Designing a minibinder against a YbjN domain-containing protein

The starting design is a 67-residue minibinder with no reliably predicted way of sitting on its target, a YbjN domain-containing protein from the Terrabacteria group. Every structure and binding outcome described here is computed rather than measured.

Target sequence, possibly one domain of the protein: MCPISAPESKRLAIAEFITRANYGMMIGNFELDFSDGEIRYKTGIDVEGDKLTSALINHLVYANLTMMDEYLPGIRAVIENNVFPQDAIAQIEQ

Starting design, the first running best: MSEELKQRIAKEMARQVLKAIDEGINKVEVVIVPEDEETGLLVVNPLEYDAKTGIAVIRQRRERPPQ

A model of the two together, with the target as the first chain:
Amino acid sequence: MCPISAPESKRLAIAEFITRANYGMMIGNFELDFSDGEIRYKTGIDVEGDKLTSALINHLVYANLTMMDEYLPGIRAVIENNVFPQDAIAQIEQ
Amino acid sequence: MSEELKQRIAKEMARQVLKAIDEGINKVEVVIVPEDEETGLLVVNPLEYDAKTGIAVIRQRRERPPQ
């Protein structure tokens, strides 16, 4: 089982896609590892000395899964269908 | 991915993260496999938690094999 990764020829296009996607996000962001094309979504939290709770972790994980689920079609379009990044973003962010 | 599946995954991840913290493990990574929704496989690594700053990081990543 392998995650989707950007082939070398698509890494710049994916970099543009995730840069456009990340702008304006309230929580979390996409990242791209240029050395192997790995694409991931990162969410962090600062609890300021409070304890992590099940509800908080549940919410963060759900948000993470939701963001990946929402943007994955655009990632596939750029990689698999040669869609330009700004067109792929426009399809998702109408 | 269905909303029911997302909720089930999030609940199980939260349970595993809290168990790891209770066991003294201080680094957890959320790993999502976008091409395999069928199994819902998630790898829970220890949460990276700094008690001084109160910062915890949850990431989607896979461990790469060594070269």

Mutant 1. Q: Which is predicted to bind more tightly, K6I+Q16R+N45L or the starting design? A: The mutant, by far, and it becomes the running best. A definite pose emerges, with Ile6 in the binder's helix against target Tyr62 and Leu65, and Leu45 in its second strand against target Val61 and Leu65. The binder's helical Arg16 finds no lasting partner. Hydrophobic side chains probably suit this greasy patch better than lysine and asparagine, though no mutation is tested alone.

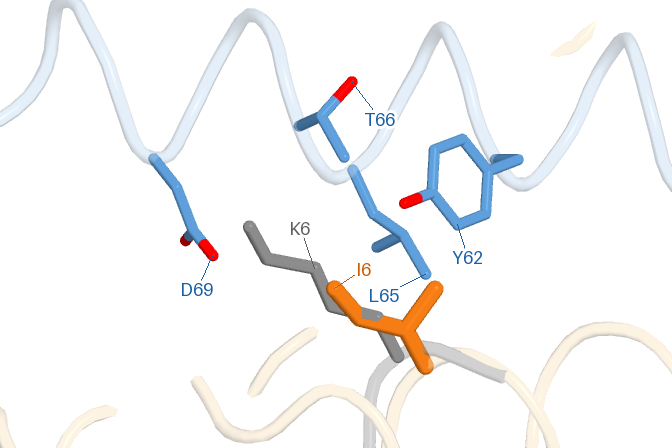
K6I, with the old side chain gray, the new one orange, and target Tyr62, Leu65, Thr66 and Asp69 blue. In every panel, a dashed line is a polar contact in that particular model; the text follows the consensus of the predictions, so the two can differ.

Mutant 2. Q: How does R59V+Q60W+R64L alter predicted recognition of the target? A: Recognition worsens greatly, and the mutant is dropped. In the binder's third strand, Val59 loses the salt bridge to target Glu31, while Trp60 keeps its backbone pairing but trades side-chain hydrogen bonds to target Asn64 for packing. In the following loop, Leu64 lets go of target Cys2, Ile4 and Glu80. Hydrophobic bulk seems a poor substitute for these polar links.

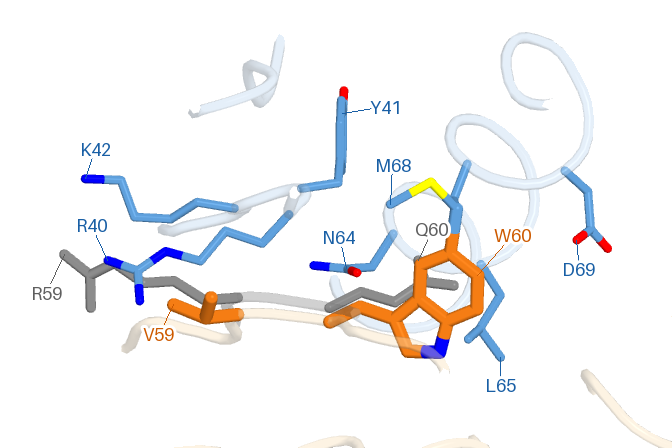
Q60W and R59V, with target residues including Arg40, Lys42, Asn64 and Met68.

Mutant 3. Q: True or false: I9K+R61L+R62Y would cost the binder some predicted binding? A: True, much is lost, so the running best stays. Lys9 puts a charge in the binder's helix and only grazes target Leu65, where isoleucine packs. In the binder's third strand, Leu61 and Tyr62 make packing contacts but forfeit salt bridges to target Glu38 and Asp69, along with a backbone hydrogen bond to target Ile4.

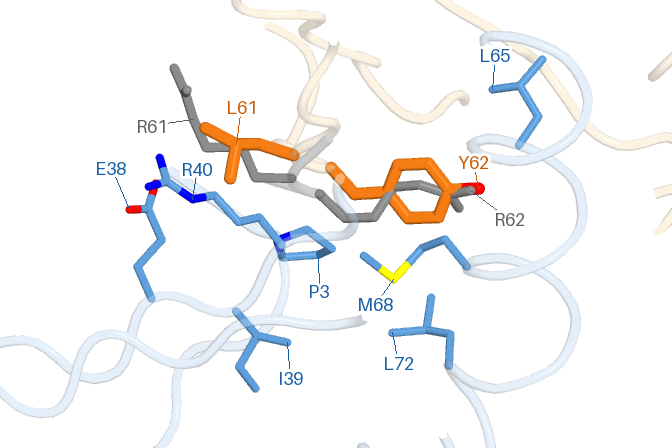
R62Y and R61L, with target residues including Glu38, Arg40, Met68 and Leu72.

Mutant 4. Q: Might L18F+L42P be expected to bind more poorly? A: Yes, far poorer binding is expected, and it is discarded. The pose shifts: the binder's helical Phe18 loses leucine's contacts with target Ser54 and Ile57, and binder position 42 moves from target Met1 to Leu65. The ring may be too bulky, or proline, lacking a backbone NH, may disturb the second strand.

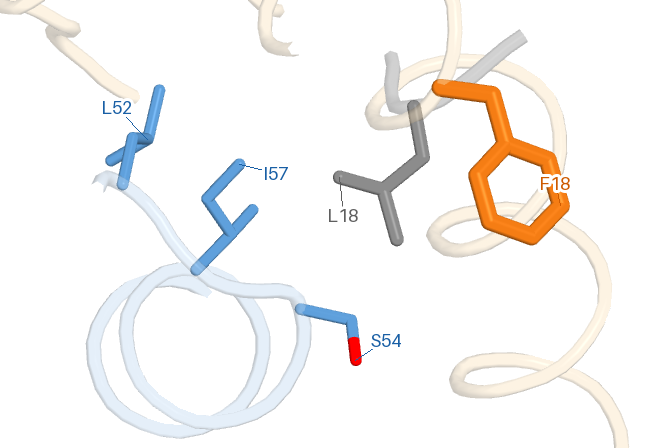
L18F, with target Leu52, Ser54 and Ile57.

Mutant 5. Q: Compare L41M+E63L+R64F with the running best: which is predicted to bind more tightly? A: The running best, by a wide margin, so it stays. There, binder Leu41 touches target Ile4, binder Glu63 lies along the target's first residues, and binder Arg64 bonds to target Cys2 and Glu80. The mutant sits differently, with none of its replacements making lasting contact, which suggests that these links help hold the pose.

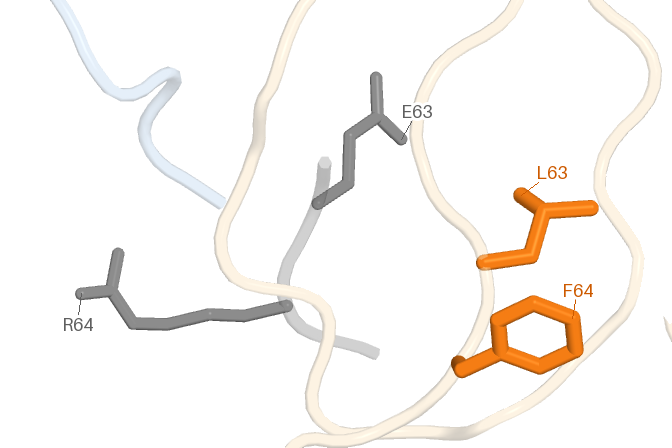
R64F and E63L, with the old binder laid onto the new pose and no target residue near enough to draw.

Mutant 6. Q: What does L45S+I58T+R64L do to modelled recognition? A: It worsens sharply, and the mutant is rejected. No dependable pose remains. In the running best, binder Leu45 and Ile58 together cover target Leu60, Val61, Asn64 and Leu65. Small polar replacements probably weaken this largely hydrophobic core, while binder Leu64 cannot form arginine's salt bridge to target Glu80.

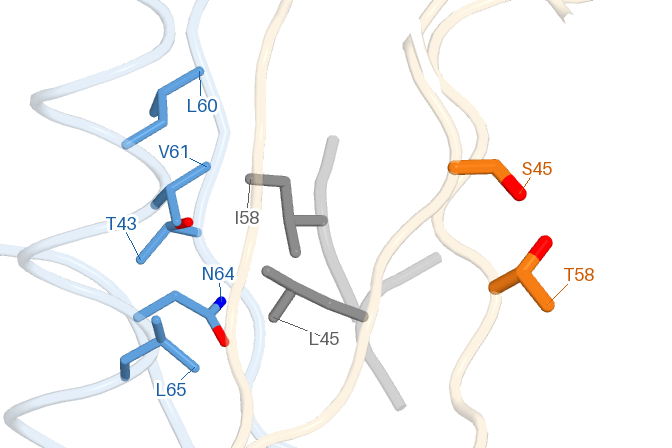
I58T and L45S laid onto the earlier pose, with target Thr43, Leu60, Val61, Asn64 and Leu65.

Mutant 7. Q: True or false: M13Q+L47A+G54T would reduce predicted binding? A: True, severely, and it is set aside. The binder docks differently. Its helical Gln13 only brushes target Val61, where methionine packs, and its second-strand Ala47 loses a faint contact with target Ile57. Binder Thr54 loses glycine's backbone hydrogen bond to target Val47, perhaps because a branched side chain fits this end of the third strand poorly.

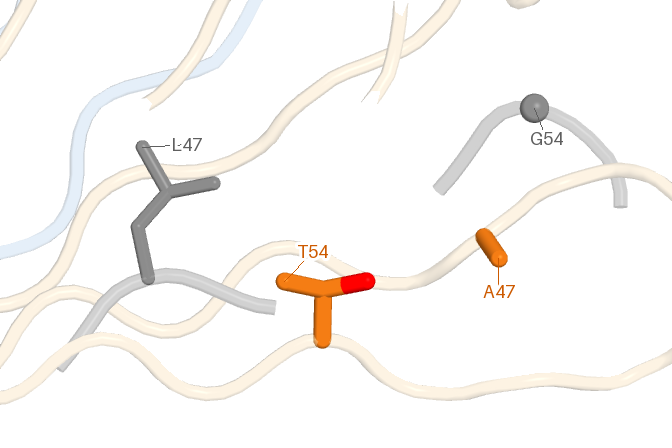
G54T and L47A, with the old binder laid onto the new pose and no target residue within drawing range.

Mutant 8. Q: Might L18V+P34A be expected to bind more poorly? A: No, it is predicted to bind better, and it becomes the running best. Binder Val18 still rests on target Ser54 but no longer reaches Ile57. In the binder's first strand, neither Pro34 nor Ala34 engages the target steadily. The contacts do not explain the gain.

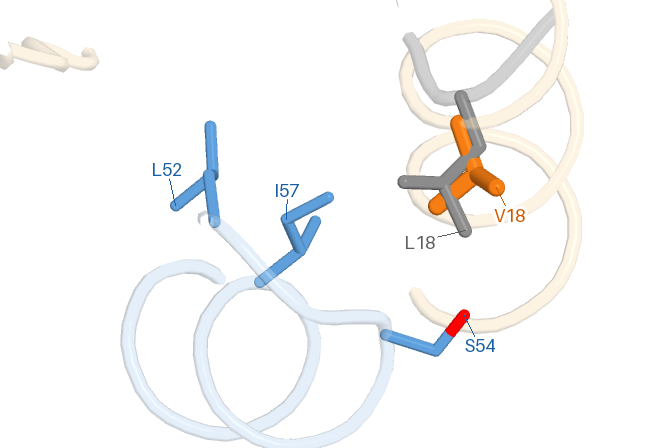
L18V, with target Leu52, Ser54 and Ile57.

Mutant 9. Q: Which has the tighter predicted binding, M13V+V17W+V18T or the running best? A: The running best, by far, and it is kept. Along the binder's helix, Val13 retains methionine's partners and Trp17 adds target Leu52, but Thr18 leaves target Ser54. Binder Ala10, Ala14 and Leu45 also lose contacts, so the large tryptophan may be wedging the helix away.

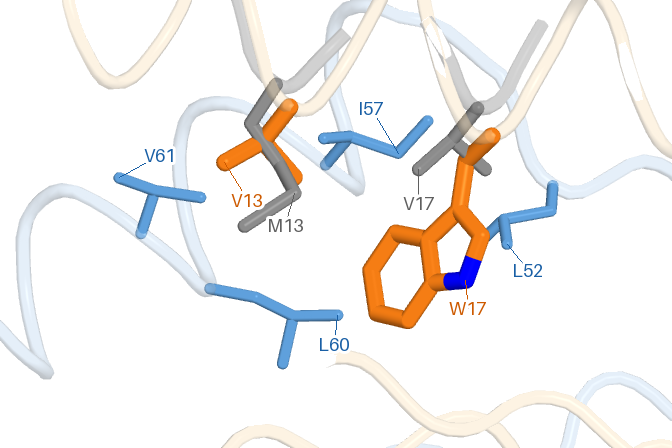
M13V and V17W, with target Leu52, Ile57, Leu60 and Val61.

Mutant 10. Q: How does I9D+R59E+R62L change computed recognition? A: It worsens, and the mutant is dropped. Binder Asp9 scarcely reaches the hydrophobic surface at target Leu65. Binder Glu59 gains a salt bridge to target Arg40 but sits near the like-charged target Glu31. Binder Leu62 preserves arginine's packing without its bonds to target Ile4 and Asp69, hinting that packing alone falls short here.

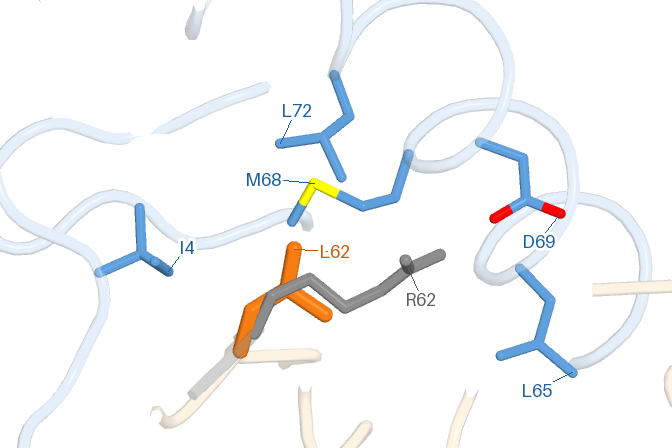
R62L, with target Ile4, Leu65, Met68, Asp69 and Leu72.

Mutant 11. Q: True or false: K11Y+Q60N would sacrifice some predicted binding? A: True, so the running best stands. Position 11 in the binder's helix merely skims target Asn58 either way. Binder Asn60, one carbon shorter than glutamine, still hydrogen-bonds to the side chain of target Asn64 but misses its backbone. That shorter reach is the likelier cause.

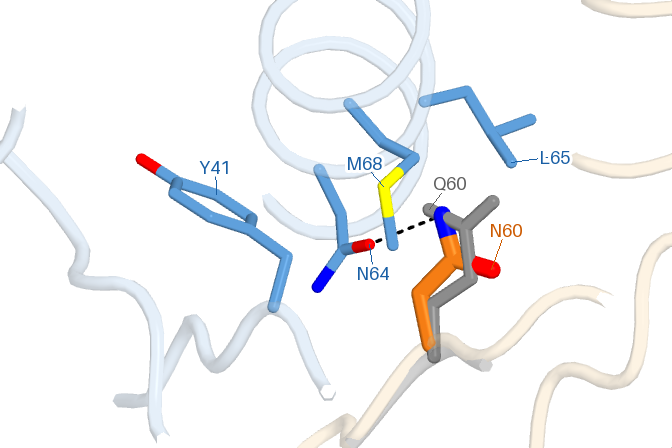
Q60N, with target Tyr41, Asn64, Leu65 and Met68.

Mutant 12. Q: Might A10I+P66S be expected to bind less well? A: No, predicted binding is similar, and the running best is unchanged. Ile10 in the binder's helix meets target Asn58, Val61 and Tyr62 just as alanine does, though binder Ala14 loses target Ile57. Position 66 in the binder's tail stays unengaged. The extra bulk seems tolerated but unrewarded.

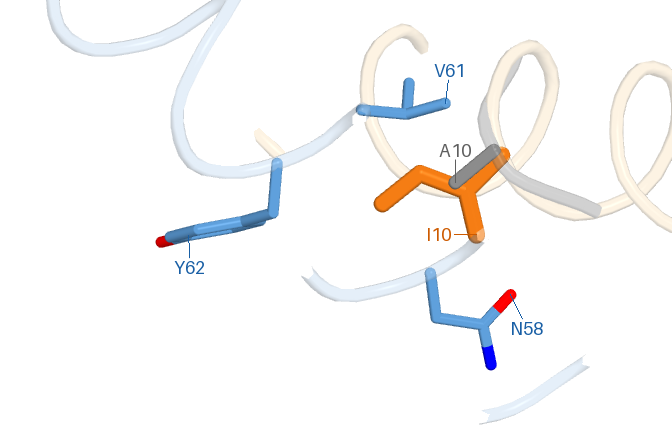
A10I, with target Asn58, Val61 and Tyr62.

Mutant 13. Q: Compare M1F+L41A+E63F with the running best: which is modelled as the tighter binder? A: The running best, which stays. At the binder's N-terminus, Phe1 keeps a backbone hydrogen bond but loses packing against target Leu65 and Asp69. Its second-strand Ala41 no longer reaches target Ile4. Binder Phe63 adds a contact with target Cys2, apparently too little to compensate.

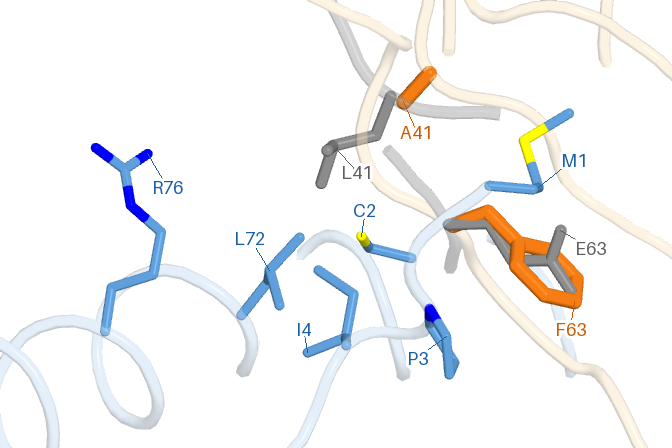
E63F and L41A, with target residues including Met1, Cys2, Pro3 and Ile4.

Mutant 14. Q: How does I6F+A10Y+R59E affect predicted recognition? A: It worsens, and the mutant is not kept. Binder Phe6 spreads onto target Thr66 and Asp69, and binder Tyr10 keeps alanine's partners, but binder Glu3 loses its hydrogen bond to target Tyr62. Binder Glu59 turns attraction to target Glu31 into likely repulsion, which may outweigh the added packing.

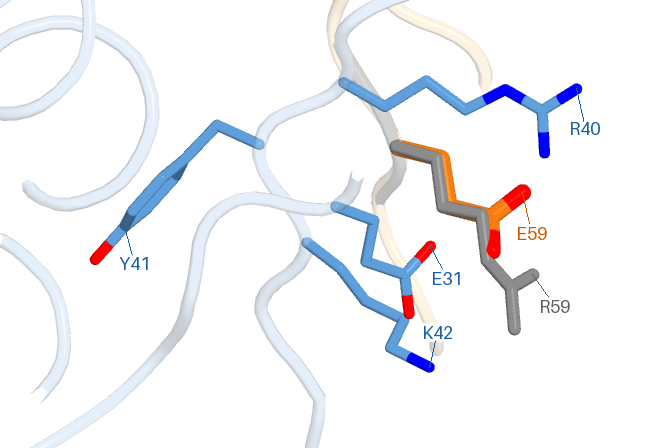
R59E, with target Glu31, Arg40, Tyr41 and Lys42.

Mutant 15. Q: True or false: V43N+R59Q+E63N would weaken computed binding? A: True, greatly, and it is discarded. The binder's second-strand Asn43 grazes target Leu65 as valine does. Binder Gln59 escapes charge repulsion from target Arg40 and Lys42 but gives up the salt bridge to target Glu31. Binder Asn63 loses target Met1 and Pro3. Both losses plausibly contribute.

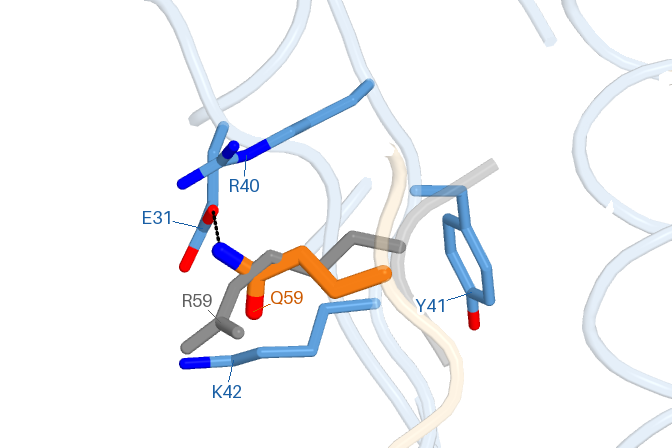
R59Q, with target Glu31, Arg40, Tyr41 and Lys42.

Mutant 16. Q: Might K11N+T39S be expected to bind more weakly? A: No, similar binding is expected, and the running best remains. Binder Asn11 stays at the fringe of target Asn58. Ser39, in a binder loop, gains a backbone hydrogen bond to target Arg76, and binder Leu41 picks up target Leu72 and Arg76, without evident benefit.

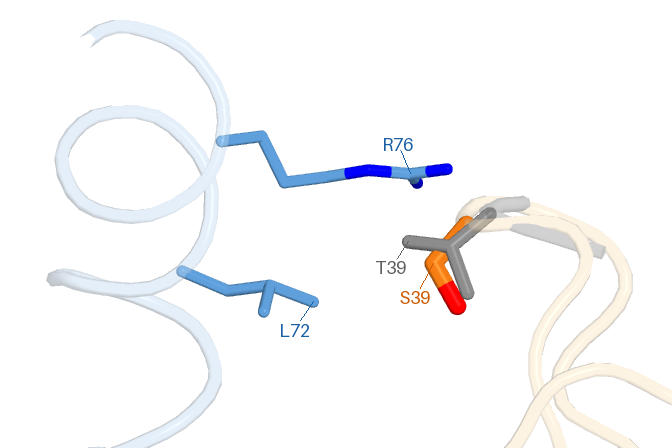
T39S, with target Leu72 and Arg76.

The overall best is mutant 8, carrying K6I+Q16R+L18V+P34A+N45L. It has a confidently modelled interface and is predicted to bind far better than the start.

Final sequence: MSEELIQRIAKEMARRVVKAIDEGINKVEVVIVAEDEETGLLVVLPLEYDAKTGIAVIRQRRERPPQ

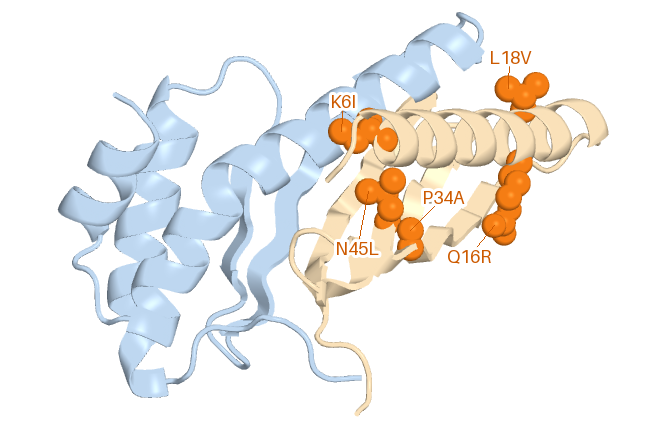
The final complex, with the target pale blue, the binder pale orange and side chains that differ from the start as orange spheres.

The predictions favor a binder that covers the target helix bearing Ile57, Val61, Tyr62 and Leu65 with hydrophobic side chains, here binder Ile6, Ile9, Met13, Leu45 and Ile58. A compact valine appears to suit binder position 18, while positions 10, 11, 39 and 66 tolerate some change.

They also favor a third strand that pairs with the target's backbone from binder Gly54 onward and carries long polar side chains. Binder Gln60 reaches target Asn64, and binder Glu63 lies against the target's N-terminus. Binder Arg59, Arg61, Arg62 and the adjoining Arg64 meet target Glu31, Glu38, Asp69 and Glu80, respectively.

Because the mutations come in groups, each position's role is an inference. Still, the predictions argue against putting polar residues on the hydrophobic face, replacing those arginines, shortening Gln60, crowding binder positions 17 and 18 with aromatic rings, or introducing proline into the second strand.